The target was a metallo-beta-lactamase domain-containing protein from Pseudomonadota.

Target sequence: MFRNRIPFVGQADSGRWIQALDVLLKFDATTIVPGHGPLSGEARKDMQQTRDYLVYLRATMGEAARNLEPFEEAYQAADWSRFEKLPLFRVANRMNAYNTYLLMEHESK

Starting binder sequence: GPSPLERAREVARKAKDPKIIIIMDDDEDEDDDDFPPDSPKIKLKDAKEQEKNLRKALKKAKGKTTIIAIDPNGNLTVLIL

Co-folded model of the target and the binder:
Amino acid sequence: MFRNRIPFVGQADSGRWIQALDVLLKFDATTIVPGHGPLSGEARKDMQQTRDYLVYLRATMGEAARNLEPFEEAYQAADWSRFEKLPLFRVANRMNAYNTYLLMEHESK
Amino acid sequence: GPSPLERAREVARKAKDPKIIIIMDDDEDEDDDDFPPDSPKIKLKDAKEQEKNLRKALKKAKGKTTIIAIDPNGNLTVLIL
Repeated sequence: MFRNRIPFVGQADSGRWIQALDVLLKFDATTIVPGHGPLSGEARKDMQQTRDYLVYLRATMGEAARNLEPFEEAYQAADWSRFEKLPLFRVANRMNAYNTYLLMEHESK
Repeated sequence: GPSPLERAREVARKAKDPKIIIIMDDDEDEDDDDFPPDSPKIKLKDAKEQEKNLRKALKKAKGKTTIIAIDPNGNLTVLIL
């Protein structure tokens, strides 16, 4: 479910995504309608979870990119325990982290 | 099946009171993802301006349900019912 699952980050501008989520979190939303799957009545929790995941990706992969650490070493060293039991983690997380690493690398130039 | 917007309209129709409904879609582009992220462009999406415009829209929507769509690039689309 999008409401309780790993999003696909792809080529997204996650910095702007986080900004927009922070804006929305200031309002009393009740319902998430995901692109797929069931509705969520826990809108604030779901937005916060997505935001926290994006922040974690940027923090860990961004630090590695700035320090010129190879992606694979950074990925293996990062603590994924908070997110690893969410649906779609196995299929999405590595690519999300890699794309975030590349995004942060380009942002640092 | 029904679109996220059609689903959001149904939630609004069944609600007994005004709501704020968020559409979240994480766009899947399966064929084009092997190149680096978009070239470094400075995107001028100012969070304070975005918040200001959203508050203005919600003030006009007093007593009405609002649907807000967010995309993975931080764009918001607002519909007042």

All structures and outcomes below were computed rather than measured, and real binding may differ from these predictions.

The first design took the starting binder as its template and changed Leu76 to Ile in the third strand. The predicted effect was negative. Leucine had rested against target Leu24, and isoleucine kept that contact while reaching target Ala20, so the contacts did not explain the result. The β-branched side chain may have fitted this site less comfortably. The template kept Leu76.

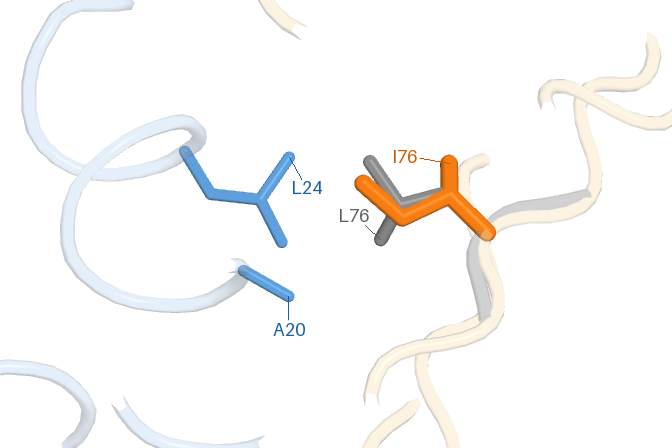
Binder Leu76 to Ile beside target Ala20 and Leu24, with the old side chain in gray, the new one in orange and target residues in blue. Here and below, any dashes link polar atoms that lie close in one sampled model; the text follows the consensus of the predictions, so the two can differ.

Swapping Val11 to Ala in the binder's first helix was predicted to boost binding, and this design became the template. Valine had leaned on target Leu39, which alanine only grazed. Binder Arg7 gained a hydrogen bond to the backbone of target Gly35, while binder Met24 lost contact with target Phe2. A smaller side chain may have let the helix settle better against the target.

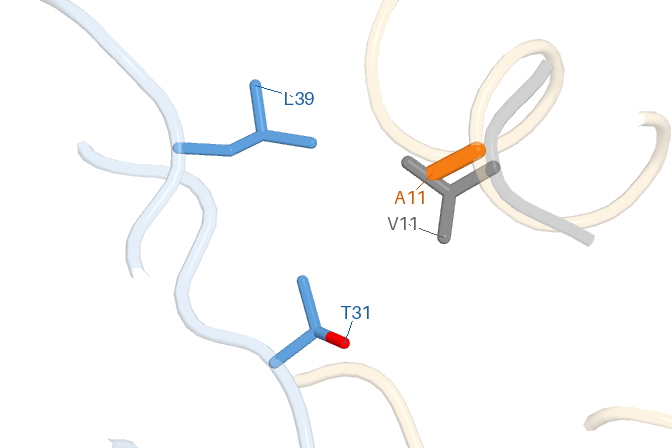
Binder Val11 to Ala, with target Thr31 and Leu39.

Gln50 to Met, in the binder's second helix, was computed to be neutral and was not retained. Methionine made fuller contact with target Ala20 and Val23 than glutamine had, as suits a nonpolar side chain on a nonpolar surface. However, binder Glu51 lost contact with target Val23 and binder Ile70 with target Trp17, which may have offset the gain.

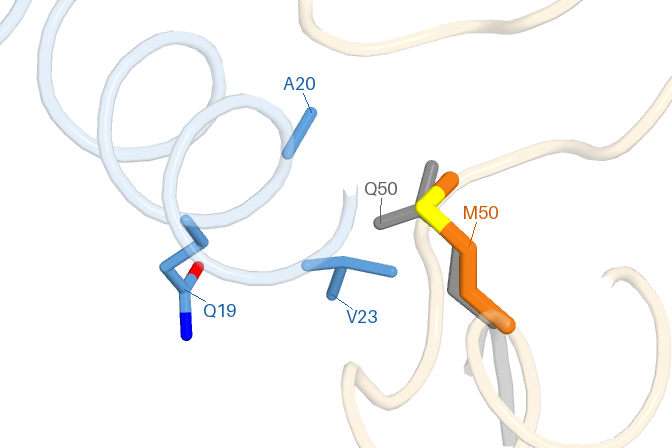
Binder Gln50 to Met, with target Gln19, Ala20 and Val23.

The next design combined Asp25 to Ser, Leu44 to Ala and Ile70 to Leu. It was favored by the calculation, and all three swaps entered the template. Binder Leu70 kept the hydrophobic contacts with target Trp17, Leu21 and Leu24 but gave up Ala20. Binder Ser25 brushed target Trp17, whereas aspartate had lain against target Gly35, and binder Ala44 came just within reach of target Arg16. Elsewhere, binder Met24 recovered target Phe2, binder Asp26 settled against target Phe8, and binder Ala47 met target Gln19. The interface may have seated better as a whole, but no single swap could be credited.

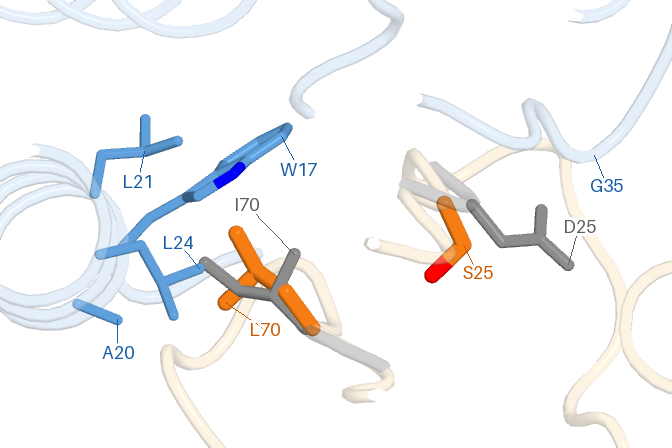
Binder Ile70 to Leu and Asp25 to Ser, with target Trp17, Ala20, Leu21, Leu24 and Gly35.

Together, Ala44 to Pro, Leu70 to Ile and Thr77 to Pro were predicted to diminish binding, leaving the template unchanged. Binder Ile70 regained target Ala20, and the backbone of binder Pro44 formed a hydrogen bond with target Arg16, so the contacts gave no clear reason. Binder position 77 had no lasting contact with the target in either form, but proline there could have distorted the third strand. A preference for leucine at position 70 was also possible, though not isolated.

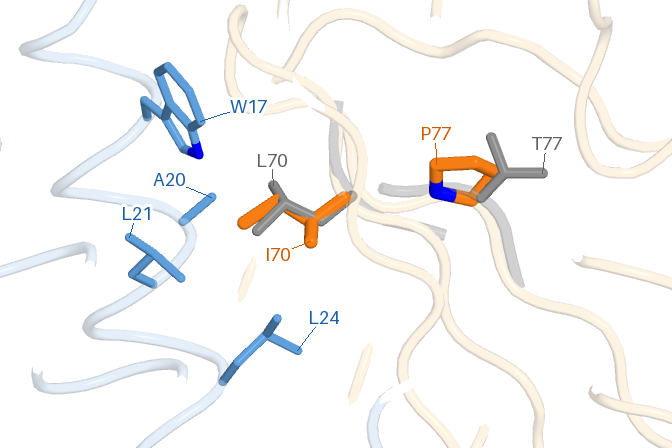
Binder Leu70 to Ile and Thr77 to Pro, with target Trp17, Ala20, Leu21 and Leu24.

Changing Glu28 to Asn in a binder loop made little predicted difference, and the template kept glutamate. Both side chains lay against target Phe8, suggesting that this contact needed neither a negative charge nor the full length of glutamate.

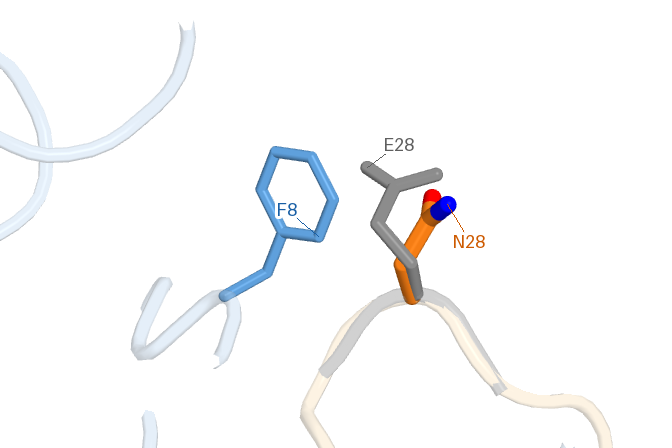
Binder Glu28 to Asn, with target Phe8.

A design carrying Arg7 to Lys, Ile22 to Val and Glu51 to Asp was computed to be strongly unfavorable and was discarded. Binder Lys7 kept the hydrogen bond to the backbone of target Gly37 but lost that to Pro34, along with the Leu39 contact. Binder Val22 preserved backbone pairing with target Thr31 and Val33 but no longer reached target Leu24 or Ala29. Binder Asp51 lacked the salt bridge to target Lys26. Each swap was chemically conservative, yet each shortened a side chain, and the lost reach plausibly accounted for their joint effect.

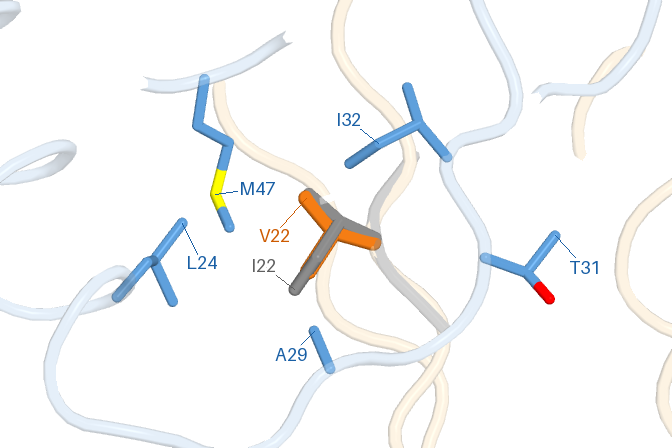
Binder Ile22 to Val, with target Leu24, Ala29, Thr31, Ile32 and Met47.

The calculation was indifferent to Thr65 to Ser, which was not carried forward. Neither residue in this binder loop made a persistent contact with the target, consistent with a position outside the interface. A new contact between binder Met24 and target Met1 brought no evident benefit.

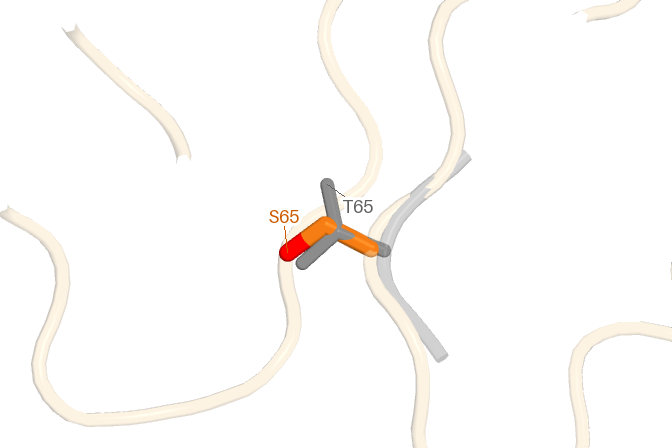
Binder Thr65 to Ser, with no target residue near enough to be drawn.

For Ile21 to Met, in the binder's first strand, the predicted effect was neutral, and the template stood. Methionine took over the contact with target Thr31, while binder Lys19 lost its contact with target Thr30. Branching of the side chain therefore appeared unnecessary at this strand position.

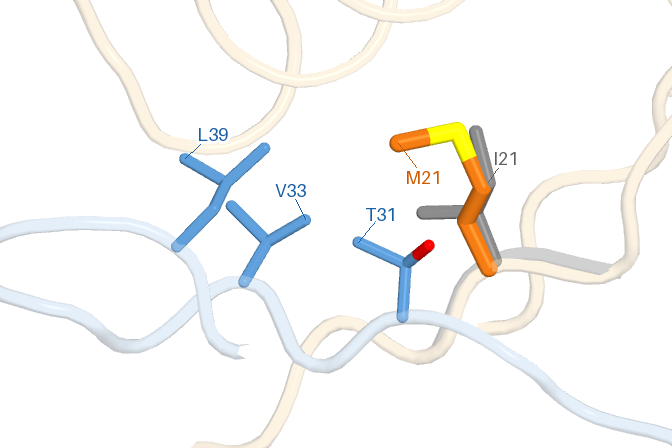
Binder Ile21 to Met, with target Thr31, Val33 and Leu39.

Glu51 to Pro was disfavored by the calculation and set aside. Proline still touched target Val23 but lost both the packing and the salt bridge that glutamate had made with target Lys26. Nearby, binder Ala47 parted from target Gln19, and binder Gln50 from target Ala20. The cost may have come from the missing charge pair, from disturbance of the second helix by a residue that cannot donate a backbone hydrogen bond, or from both.

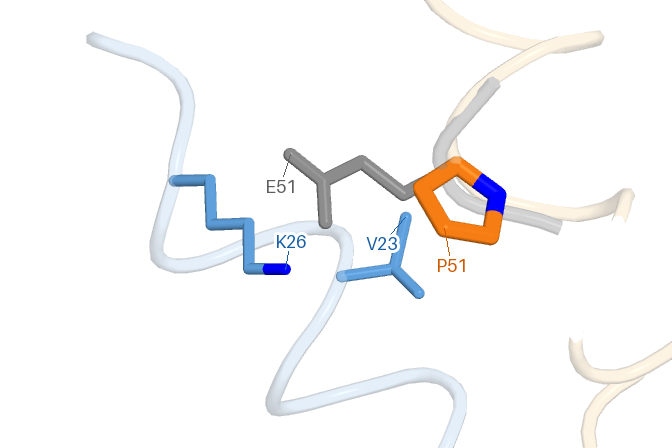
Binder Glu51 to Pro, with target Val23 and Lys26.

Arg7 to Glu, Asp26 to Gly and Ala44 to Lys, made in one design, were predicted to diminish binding sharply, and none was kept. Binder Glu7 only skimmed target Val33 and lost the hydrogen bonds to the backbone of target Pro34 and Gly37, as expected when an acceptor replaces a donor. Binder Gly26 gave up the salt bridge to target Arg5, the hydrogen bond to the Phe8 backbone and nearly all packing with Pro7, Phe8 and Trp17. Binder Lys44 found no stable partner. The losses at positions 7 and 26 were the likeliest causes, although their shares could not be separated.

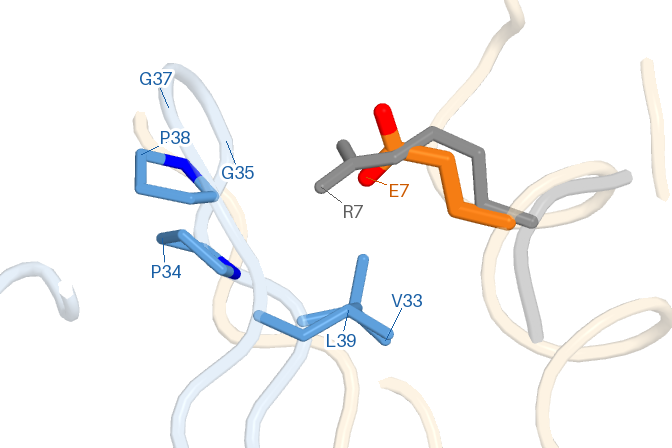
Binder Arg7 to Glu, with target Val33, Pro34, Gly35, Gly37, Pro38 and Leu39.

With Pro4 to Asn, Gln50 to Trp and Glu51 to Trp, the predicted effect was strongly negative, so the template was unchanged. Binder position 4 remained at the fringe of the interface. The tryptophans engaged no new target residues, with binder Trp50 lying on target Ala20 and Val23 and binder Trp51 on Val23. The salt bridge to target Lys26 disappeared, as did the hydrogen bond from binder Asp26 to the backbone of target Phe8. Adjacent bulky rings may have unsettled the fit well beyond their own helix.

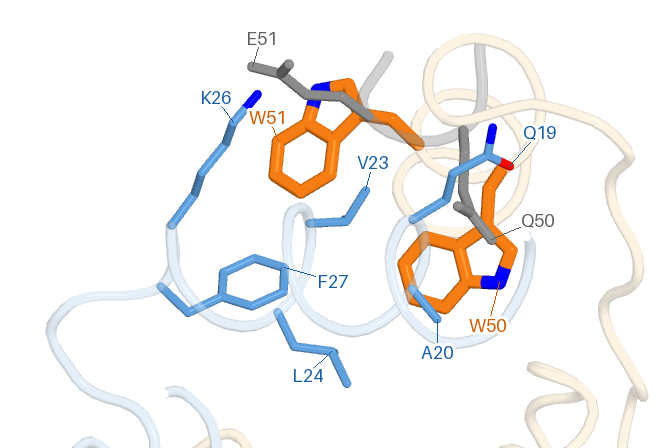
Binder Glu51 to Trp and Gln50 to Trp, with target Gln19, Ala20, Val23, Leu24, Lys26 and Phe27.

The combination of Pro4 to Ile, Asp29 to Ala and Lys45 to Glu was computed to be unfavorable and was dropped. Binder Ile4 sat more fully against target Val33 and Pro34 than proline had. However, binder Ala29 could not form the aspartate's hydrogen bond to target His36, and binder Glu45 made no lasting contact despite carrying a charge opposite to that of target Arg16, which lysine had grazed. The lost hydrogen bond may have outweighed the added nonpolar contact.

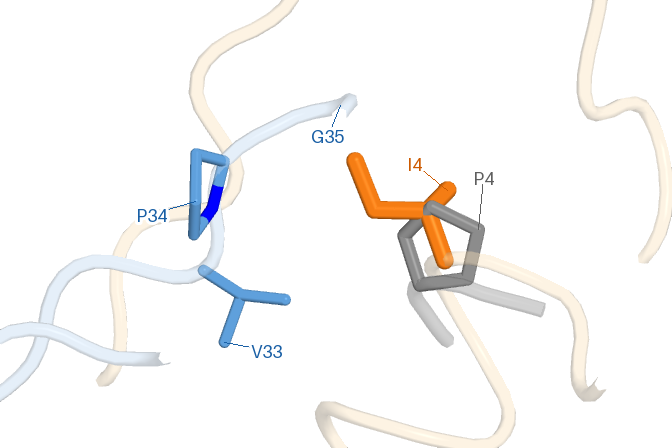
Binder Pro4 to Ile, with target Val33, Pro34 and Gly35.

The swap of Gln50 to Tyr had a negative predicted effect, and the template kept glutamine. Tyrosine retained target Ala20 and Val23 and added Gln19, but binder Ala47 lost its own contact with that glutamine, and binder Ile20 lost target Asp28. Given that methionine had been tolerated and tryptophan had appeared in a strongly disfavored design, this site seemed to suit a flexible side chain better than an aromatic ring.

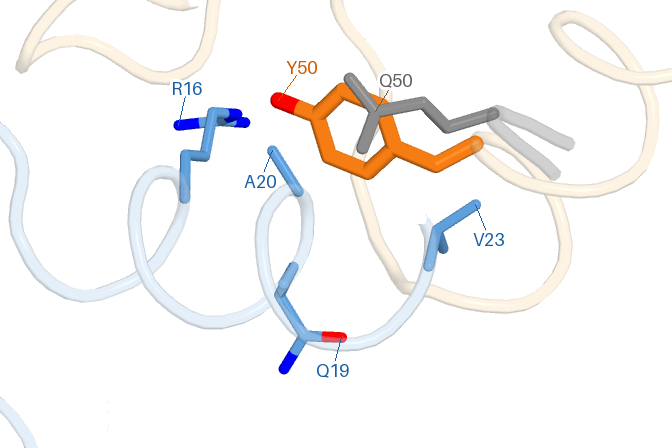
Binder Gln50 to Tyr, with target Arg16, Gln19, Ala20 and Val23.

Asp27 to Asn left predicted binding essentially unchanged and was not adopted. This binder loop residue kept its backbone pairing with target Phe8 and its contact with Val9, and it exchanged packing against target Phe8 and Gly10 for a hydrogen bond to the Val9 backbone. The position probably depended more on its main chain than on its charge.

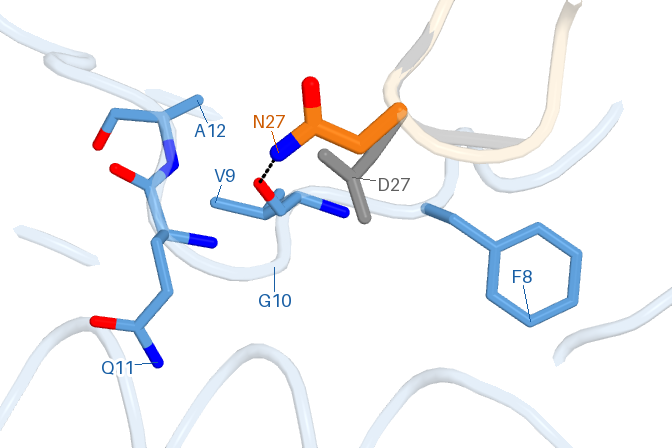
Binder Asp27 to Asn, with target Phe8, Val9, Gly10, Gln11 and Ala12.

A design with Ile21 to Tyr was neither favored nor disfavored by the calculation, and isoleucine remained in the template. Tyrosine kept target Thr31 and extended to Val33, while binder Lys19 again lost target Thr30. Together with the methionine result, this suggested room for side chains of quite different shapes.

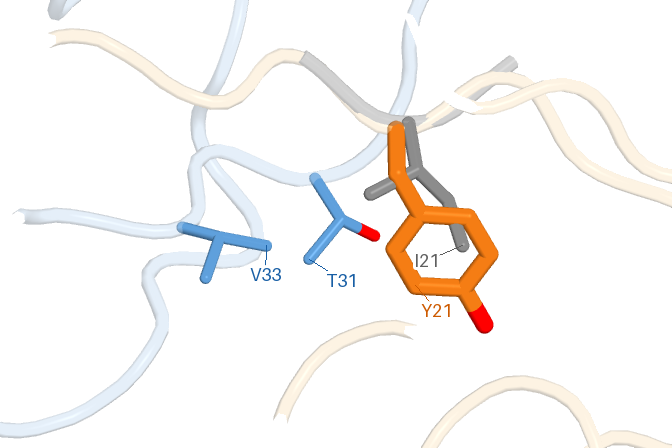
Binder Ile21 to Tyr, with target Thr31 and Val33.

Ile23 to Leu, Glu28 to Asp and Asp29 to Gln were jointly computed to be highly unfavorable and were not retained. Binder Leu23 still met target Val33, but binder Asp28 scarcely reached target Phe8, and binder Gln29 lost the hydrogen bond to target His36. The whole binder moved. Its Arg7 left target Val33, Pro34 and Gly37, and its first helix instead met target Val23 and Phe27, bringing binder Arg9 near the like charge of target Lys26. Weaker anchoring of the loop may have allowed this shift, but no swap was isolated.

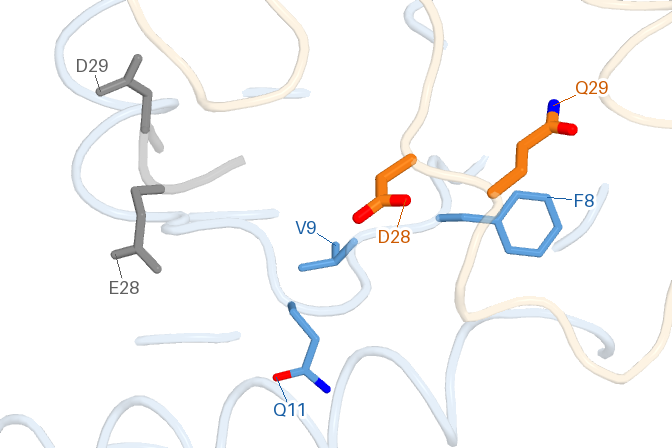
Binder Asp29 to Gln and Glu28 to Asp, with the old binder superimposed on the new pose beside target Phe8, Val9 and Gln11.

Gly74 to Leu, in the binder's third strand, was predicted to diminish binding greatly, and the template kept glycine. Leucine pressed against target Arg16 and Trp17, which glycine had only brushed. The binder changed position, and its Asp26 lost contact with target Pro7 and Phe8, including the hydrogen bond to the Phe8 backbone. There may have been too little room for a large side chain, or the backbone may have needed a conformation that glycine adopts more readily.

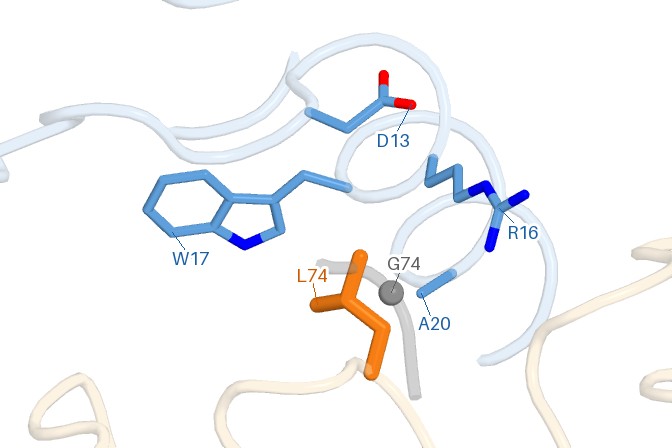
Binder Gly74 to Leu, with target Asp13, Arg16, Trp17 and Ala20.

The best design overall was the template carrying Val11 to Ala, Asp25 to Ser, Leu44 to Ala and Ile70 to Leu. It was favored over the starting binder by the calculation, and its interface was predicted with confidence.

Final binder sequence: GPSPLERAREAARKAKDPKIIIIMSDDEDEDDDDFPPDSPKIKAKDAKEQEKNLRKALKKAKGKTTIIALDPNGNLTVLIL

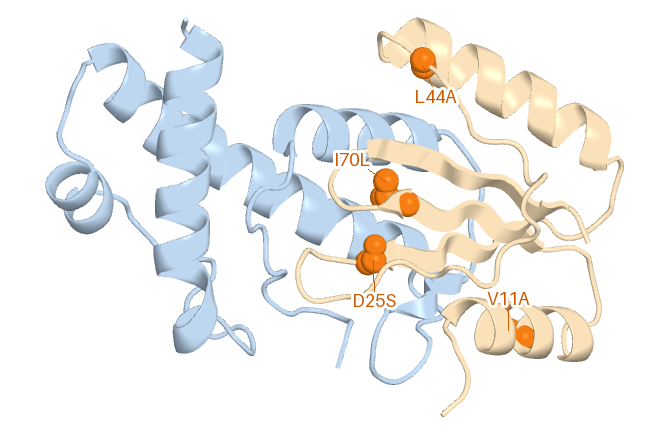
The whole final complex, with the target in pale blue, the binder in pale orange and side chains that differ from the start as orange spheres.

Overall, the predictions favored a binder whose first strand paired with the backbone of target Thr30 to Gly35 through binder Ile20, Ile22 and Met24, with enough hydrophobic bulk at position 22 to reach target Leu24 and Ala29. Nonpolar binder residues Ile68, Leu70, Pro72 and Leu76 covered target Trp17, Leu21 and Leu24, while binder Leu54 and Leu58 met target Phe27. The favored polar residues, inferred largely from combined swaps, were binder Arg7 for the backbone of target Pro34 and Gly37, binder Asp26 for target Arg5, binder Asp29 for target His36, and binder Glu51 for target Lys26.

Within the binder, single swaps pointed to a small residue at position 11, glycine at 74, leucine at 76 and a flexible side chain at 50, whereas positions 21, 27, 28 and 65 tolerated the alternatives tried. The predictions argued against shortening or removing the polar anchors, placing proline in the second helix or third strand, and adding bulk at position 50 or 74, even where that bulk made new local contacts.